# Mutating a nanobody against a Bacteroidota nucleotidyltransferase domain-containing protein

Target sequence: MDLISQNISQIRALCDQYHVRYLFAFGSAVRNDLKAGSDVDFLVDFESSDPIIYSDNYFALKFNLQQLFDRPIDLLEMKALSNQFIKQRIDQTKVLVYGRGN

Starting nanobody: QVQLQESGGGLVQAGGSLRLSCAASGSSYRIYASGWYRQAPGKEREFVATITRLGHTYYADSVKGRFTISRDNAKNTVYLQMNSLKPEDTAVYYCAVDARPRGSRYYFGTYWGQGTQVTVSS

A model of the two together, with the target as the first chain:
């Protein structure tokens, strides 16, 4: 969480800019066992949009986060997450980073 | 299936330039981003540059200001103009595209070329 907390204002600004509905962090970055060069893992849900705009927002978020953390980003779409074993693993460590109230 | 054909690699002196090309072909896919990665001996593959379907570009810090990615939509071809080359740029350069099969709602698959060698001598 230290890496995410240190950058939280910039992360939230990116999420606002690219129409993110929810962003979660999970994995080693949340557990503070992140090694040098390790991926930072995020789970994302975007506001509904035109498919081309949606995809550009996905890549914009991914590459801006990659630049912010100076390391690879694994950005998983919530809507693509159908495997229950992967979902359970993510739910063990998932922490909300950005989200609008419903 | 997306099929990728790379070209333009070679040997060049430091300070020189090369232009890489990657032509994409195949049916039943929509491409949403195209880019380049590289791998030097004994190192992990690293990101170089990408261009999205709307034309936004992203670069690794190590190549900003020296490399330019561009696209020709009519030819389904992405280019990497590499200027002011350094020995540290020596690597196999891989074209990569992020695409969805037609009918897929949520999955981006990454498809890779075979790689082209770039060697920068001092």
């Amino acid at each position: 969480m230290d890496l995410i907390s240190q950058n939280i204002s910039q992360i939230r600004a990116l999420c606002d800019q690219y129409h993110v509905r929810y962003l979660f962090a999970f994995g080693s970055a949340v557990r503070n066992d992140l090694k040098a060069g390790s991926d930072v893992d995020f789970l994302v849900d975007f506001e509904s949009s035109d498919p081309i705009i949606y995809s550009d927002n996905y890549f914009a978020l991914k590459f801006n986060l990659q630049q912010l953390f100076d390391r690879p980003i694994d950005l998983l779409e919530m809507k693509a997450l159908s495997n229950q074993f992967i979902k359970q693993r993510i739910d063990q460590t998932k922490v909300l980073v950005y989200g609008r109230g419903n | 299936q997306v099929q990728l054909q790379e070209s333009g690699g070679g040997l060049v002196q430091a300070g020189g330039s090369l232009r890489l090309s990657c032509a994409a072909s195949g049916s039943s896919y929509r491409i949403y981003a195209s880019g380049w990665y590289r791998q030097a001996p004994g190192k992990e593959r690293e990101f170089v540059a990408t261009i999205t379907r709307l034309g936004h570009t992203y670069y690794a810090d190590s190549v900003k200001g020296r490399f330019t990615i561009s696209r020709d939509n009519a030819k389904n071809t992405v280019y990497l103009q590499m200027n002011s080359l350094k020995p540290e740029d020596t690597a196999v350069y891989y074209c990569a595209v992020d695409a969805r099969p037609r009918g897929s709602r949520y999955y981006f698959g990454t498809y890779w070329g075979q790689g082209t060698q770039v060697t920068v001598s001092s």

The site on this nucleotidyltransferase domain-containing protein was largely helical, with the aromatic target residues F59 and F63 flanked by the acidic D56 and E77. All structures and binding outcomes here were computational predictions, not measurements.

Each mutant was compared with its parent, the best design up to that point. Numbering is sequential along each chain and follows no antibody scheme, and residues belong to the nanobody unless marked as the target's.

## CDR2 beside target F63 and D56

T50G removed a CDR2 threonine side chain that rested against target F63. The mutation was predicted to be advantageous, and the mutant became the parent. Glycine hardly reached that ring, but T52 gained contact with target F59, while R100 lost its salt bridge to target E77. Removing a branched side chain may have let the loop settle against the aromatic pair.

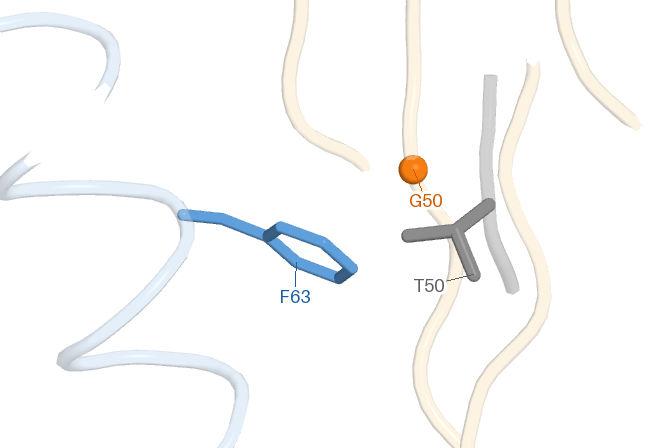
T50G beside target F63, with the old side chain in gray, the new residue in orange and the target in blue. Only one of the repeated predictions is pictured each time, with dashes for its possible hydrogen bonds; only those that persist from model to model count as bonds in the text.

L54N replaced a leucine that touched target I52 and D56 and made a backbone hydrogen bond to the latter. A large advantage was predicted, making T50G/L54N the parent. Asparagine only grazed target D56, and T52 and H56 lost their hydrogen bonds to it. Elsewhere, Y37 met target Q66, F47 met target R71, and F108 gained a backbone hydrogen bond to target E77. Taking a greasy group away from a carboxylate, which favors water, perhaps allowed better seating across the site.

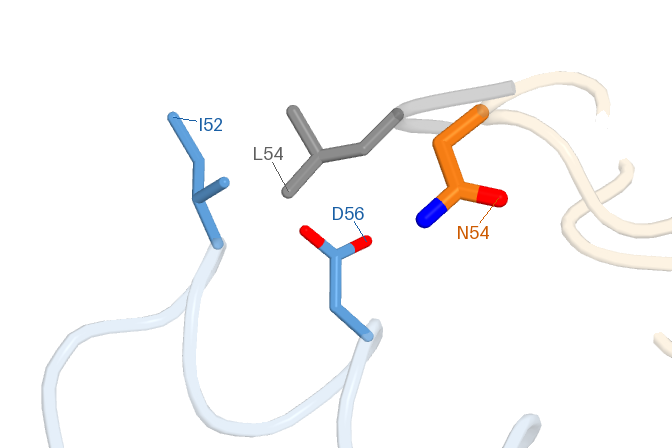
L54N with target I52 and D56.

## CDR1 and CDR2 along the helical face

S34T added a methyl group to a CDR1 serine that scarcely reached target F63. It was predicted to be tolerated, without gain, and the parent stayed. Threonine remained just as marginal a contact.

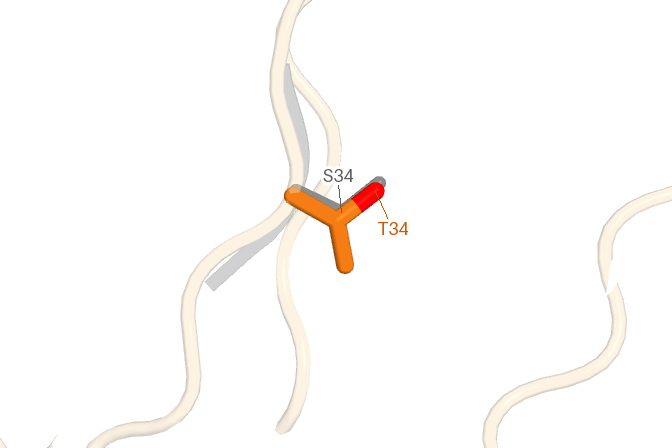
S34T, with no target residue near enough to draw.

Y59F removed the hydroxyl from a CDR2 tyrosine whose backbone hydrogen-bonded to target Q67. The prediction was neutral, and the mutation was not kept. The bond persisted, as expected of a main-chain interaction that needs no hydroxyl.

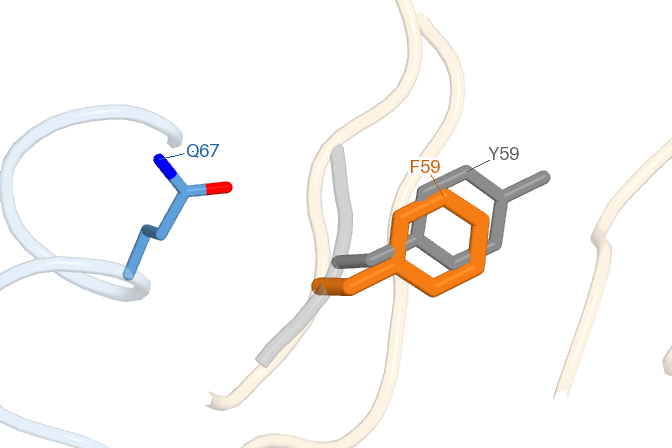
Y59F with target Q67.

A33F put a ring in place of the CDR1 methyl group lying against target F59 and F63. This was predicted to be severely damaging. Phenylalanine touched both target rings, but the nanobody shifted: T52 and N54 formed hydrogen bonds to target D56, while Y37 lost target Q66 and P72. The space probably could not take a larger residue without displacing the framework.

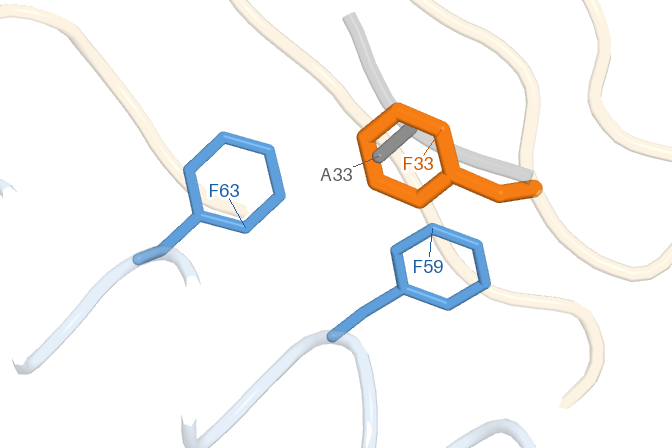
A33F with target F59 and F63.

Y58Q exchanged a CDR2 tyrosine, which lay against target F63 and Q67, for a flexible amide. Heavy damage was predicted. Glutamine kept both contacts and added a hydrogen bond to target N64, but amid other rearrangements Y37 lost its packing against target Q66 and P72. A new hydrogen bond was apparently poor compensation for a broad aromatic surface.

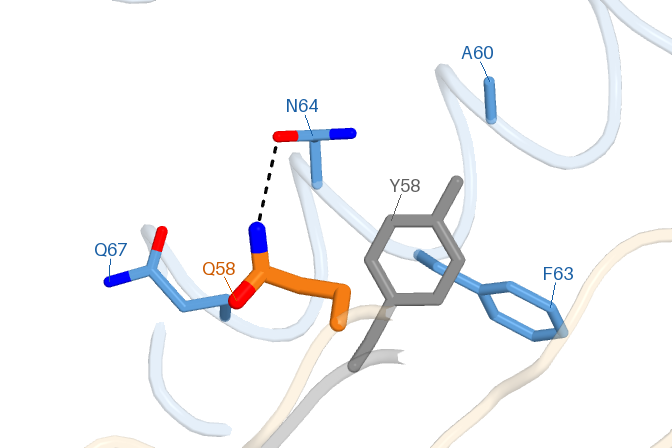
Y58Q with target A60, F63, N64 and Q67.

N54F placed a hydrophobic ring where asparagine had just brushed target D56. The mutation was predicted to be damaging. Phenylalanine pressed against that aspartate and R53 gained a hydrogen bond to target S55, but T52 lost target F59. Together with the earlier leucine, this suggested that bulky nonpolar residues suited this acidic spot poorly.

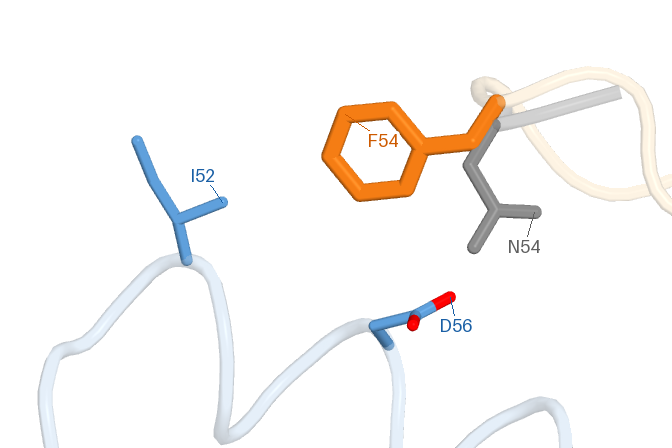
N54F with target I52 and D56.

A33I introduced a branched aliphatic side chain at the alanine facing target F59 and F63. It was predicted to be strongly damaging. No reliable binding arrangement emerged, so new contacts could not be assigned. Both larger residues had now fared badly here, pointing to a size limit.

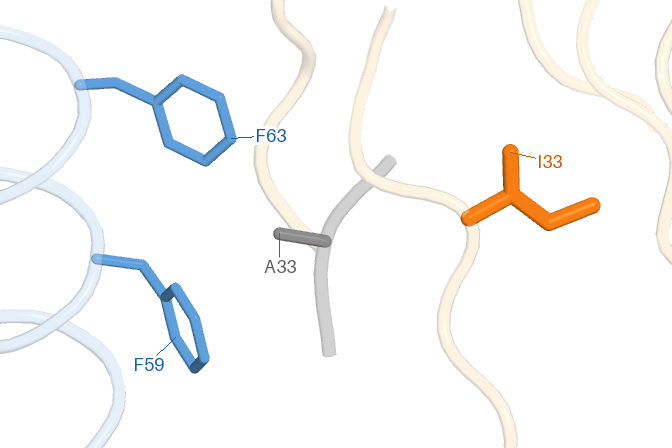
A33I laid onto the parent's pose, with target F59 and F63.

Y58W enlarged the aromatic residue contacting target F63 and Q67. Tryptophan was predicted to be tolerated but no improvement, so tyrosine stayed. The indole lay against target A60, F63 and N64. Set beside the glutamine result, this implied that an aromatic face mattered more than the particular ring.

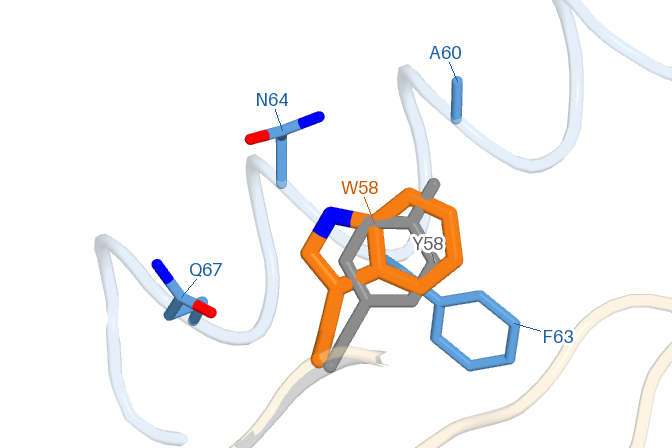
Y58W with target A60, F63, N64 and Q67.

Y32F took the hydroxyl off a CDR1 tyrosine resting on target S55 and F59. Predicted binding was essentially unchanged, and the parent was retained. Phenylalanine preserved both contacts, and E44 picked up target G37. The ring seemed to supply what this position needed.

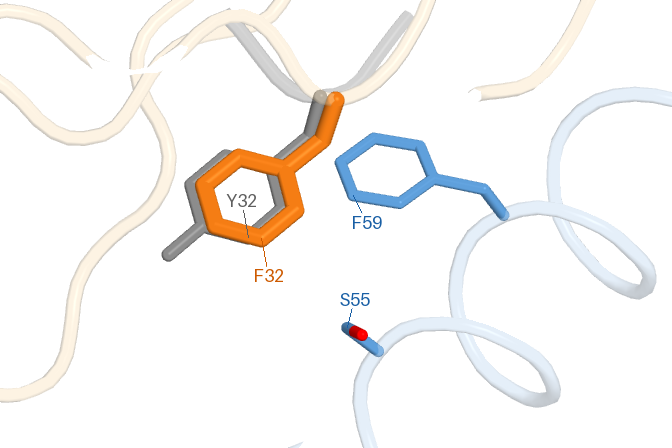
Y32F with target S55 and F59.

## CDR3 and its neighboring loops

Y107G stripped the side chain from a CDR3 tyrosine that only skimmed target E77 and A80. This was predicted to be advantageous, and T50G/L54N/Y107G became the parent. Glycine formed a backbone hydrogen bond to target E77, next to the one from F108. Because glycine can adopt backbone angles that other residues resist, it may have helped the loop present its main chain to the target.

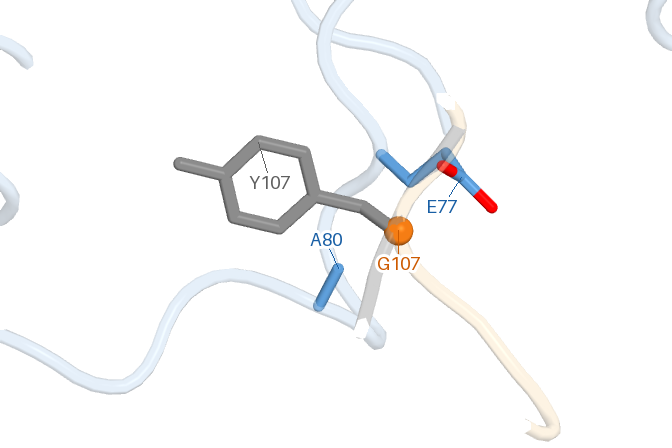
Y107G with target E77 and A80.

S34H brought an imidazole to the CDR1 serine at the fringe of target F63. The mutation was predicted to be tolerated, with no benefit to carry forward. Histidine still made little contact, although Y58 touched target Q67 in this mutant. As with threonine, the side chain seemed too peripheral to matter.

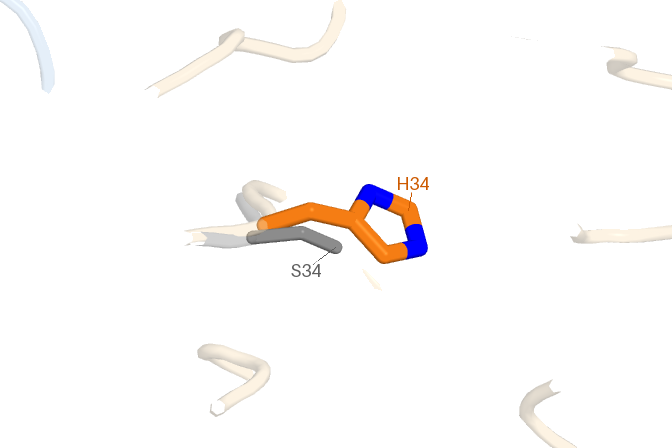
S34H, with no target residue close enough to show.

D98S removed a CDR3 carboxylate from a residue that lay against target F59 and formed a salt bridge with target K62. The predicted damage was large. The nanobody moved, leaving serine in faint contact with target S55 and D56. T110 lost its hydrogen bond to target K62, and F47 lost target R71. The charge pair had probably anchored the surrounding interface.

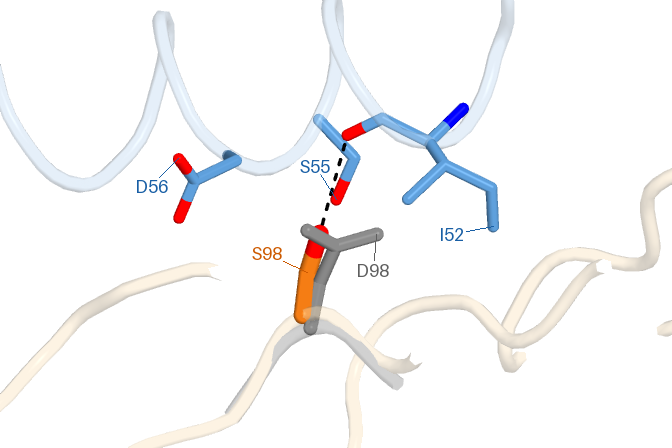
D98S with target I52, S55 and D56, the parent laid onto the mutant's pose.

R105Q neutralized a CDR3 arginine that hardly reached target S49. It made no appreciable difference to predicted binding and was left behind. Glutamine was similarly remote, while Y58 gained contact with target Q67. The positive charge appeared dispensable at this edge.

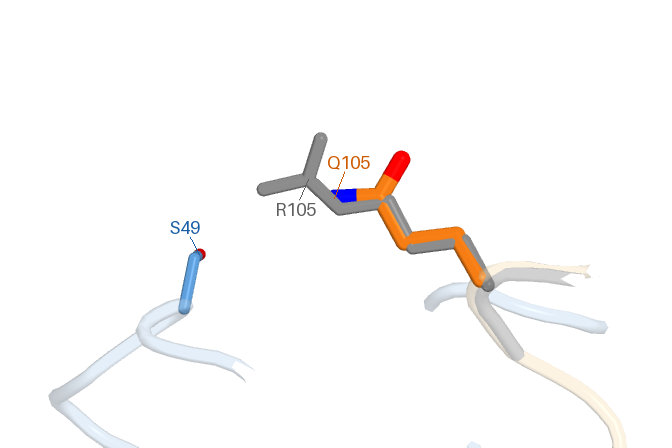
R105Q with target S49.

Y32R swapped the CDR1 ring on target S55 and F59 for a long, charged side chain. The swap was predicted to be damaging. Arginine kept target F59 but lost target S55. Y58 gained contacts with target N64 and Q67, while D61 came near the like-charged target D70. Since phenylalanine had been tolerated, losing the ring was a likely cause, perhaps compounded by repulsion between the acids.

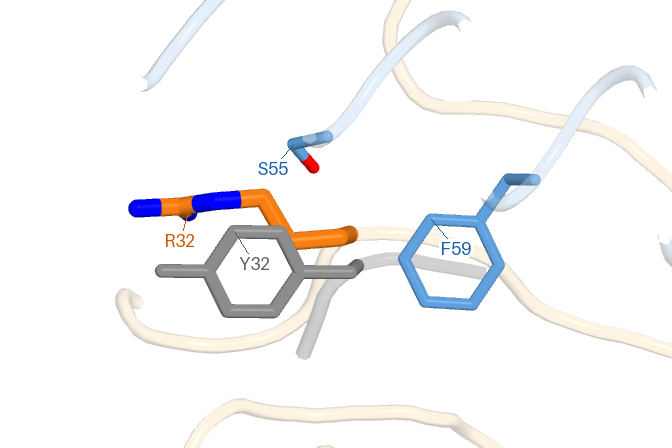
Y32R with target S55 and F59.

D98I substituted a hydrocarbon side chain for the aspartate that touched target F59 and paired with target K62. It was predicted to be very damaging, and the mutant could not be placed on the target with confidence. Neither a small polar residue nor a hydrophobic one had replaced aspartate successfully, supporting a need for its negative charge.

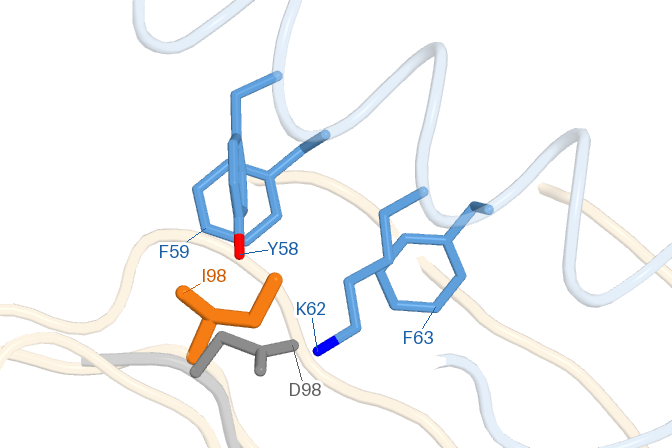
D98I laid onto the parent's pose, with target Y58, F59, K62 and F63.

F108L shrank a CDR3 residue nestled among target S55, Y58, F59 and E77, with a backbone hydrogen bond to the last. Severe damage was predicted. Leucine retained only target Y58 and F59, while Y32 lost target S55 and Y106 lost target Y54 and K79. The flat ring probably both filled this space and supported its neighbors, which hydrophobicity alone could not do.

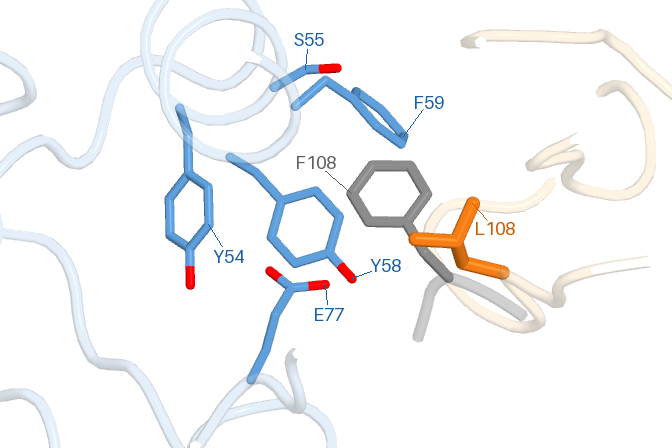
F108L with target Y54, S55, Y58, F59 and E77.

Y59W enlarged the CDR2 residue whose main chain bonded to target Q67. It was predicted to be tolerated, offering no advantage over the parent. The backbone bond survived, as it had with phenylalanine, which likely explained why the three aromatics were interchangeable.

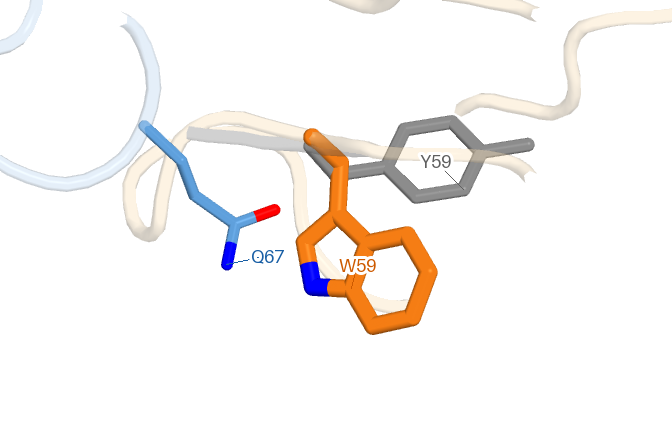
Y59W with target Q67.

## The interface as a whole

The best design was T50G/L54N/Y107G, predicted to bind far better than the starting nanobody.

Final sequence: QVQLQESGGGLVQAGGSLRLSCAASGSSYRIYASGWYRQAPGKEREFVAGITRNGHTYYADSVKGRFTISRDNAKNTVYLQMNSLKPEDTAVYYCAVDARPRGSRYGFGTYWGQGTQVTVSS

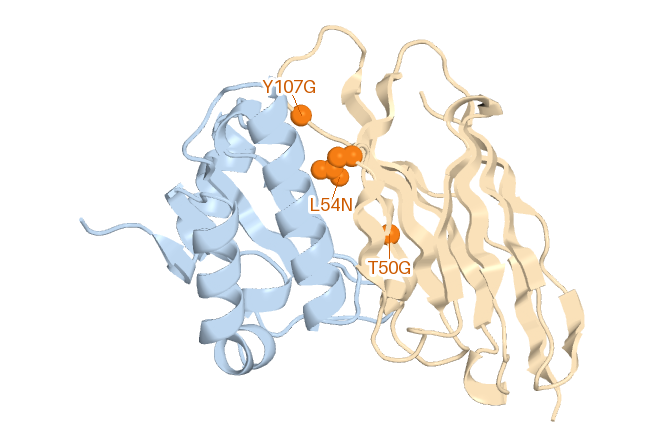
The final complex, with the target in pale blue, the nanobody in pale orange and the mutated positions as orange spheres.

The predictions favored a binder that covered target F59 and F63 with closely fitted residues: phenylalanine at 108, aromatics at 32 and 58, alanine at 33 and glycine at 50. Around this core, they favored aspartate at 98 for target K62, glycine at 107 for backbone bonding to target E77, and polar asparagine at 54 near target D56. Framework residues Y37, R45, F47 and W112 extended the modelled interface over the target stretch from Q66 to P72, though none was mutated.

Positions 34, 59 and 105 accepted the substitutions tried without predicted benefit. The changes to avoid, according to the predictions, were added bulk at 33, large hydrophobic residues at 54, loss of the charge at 98, and loss of the ring at 32, 58 or 108.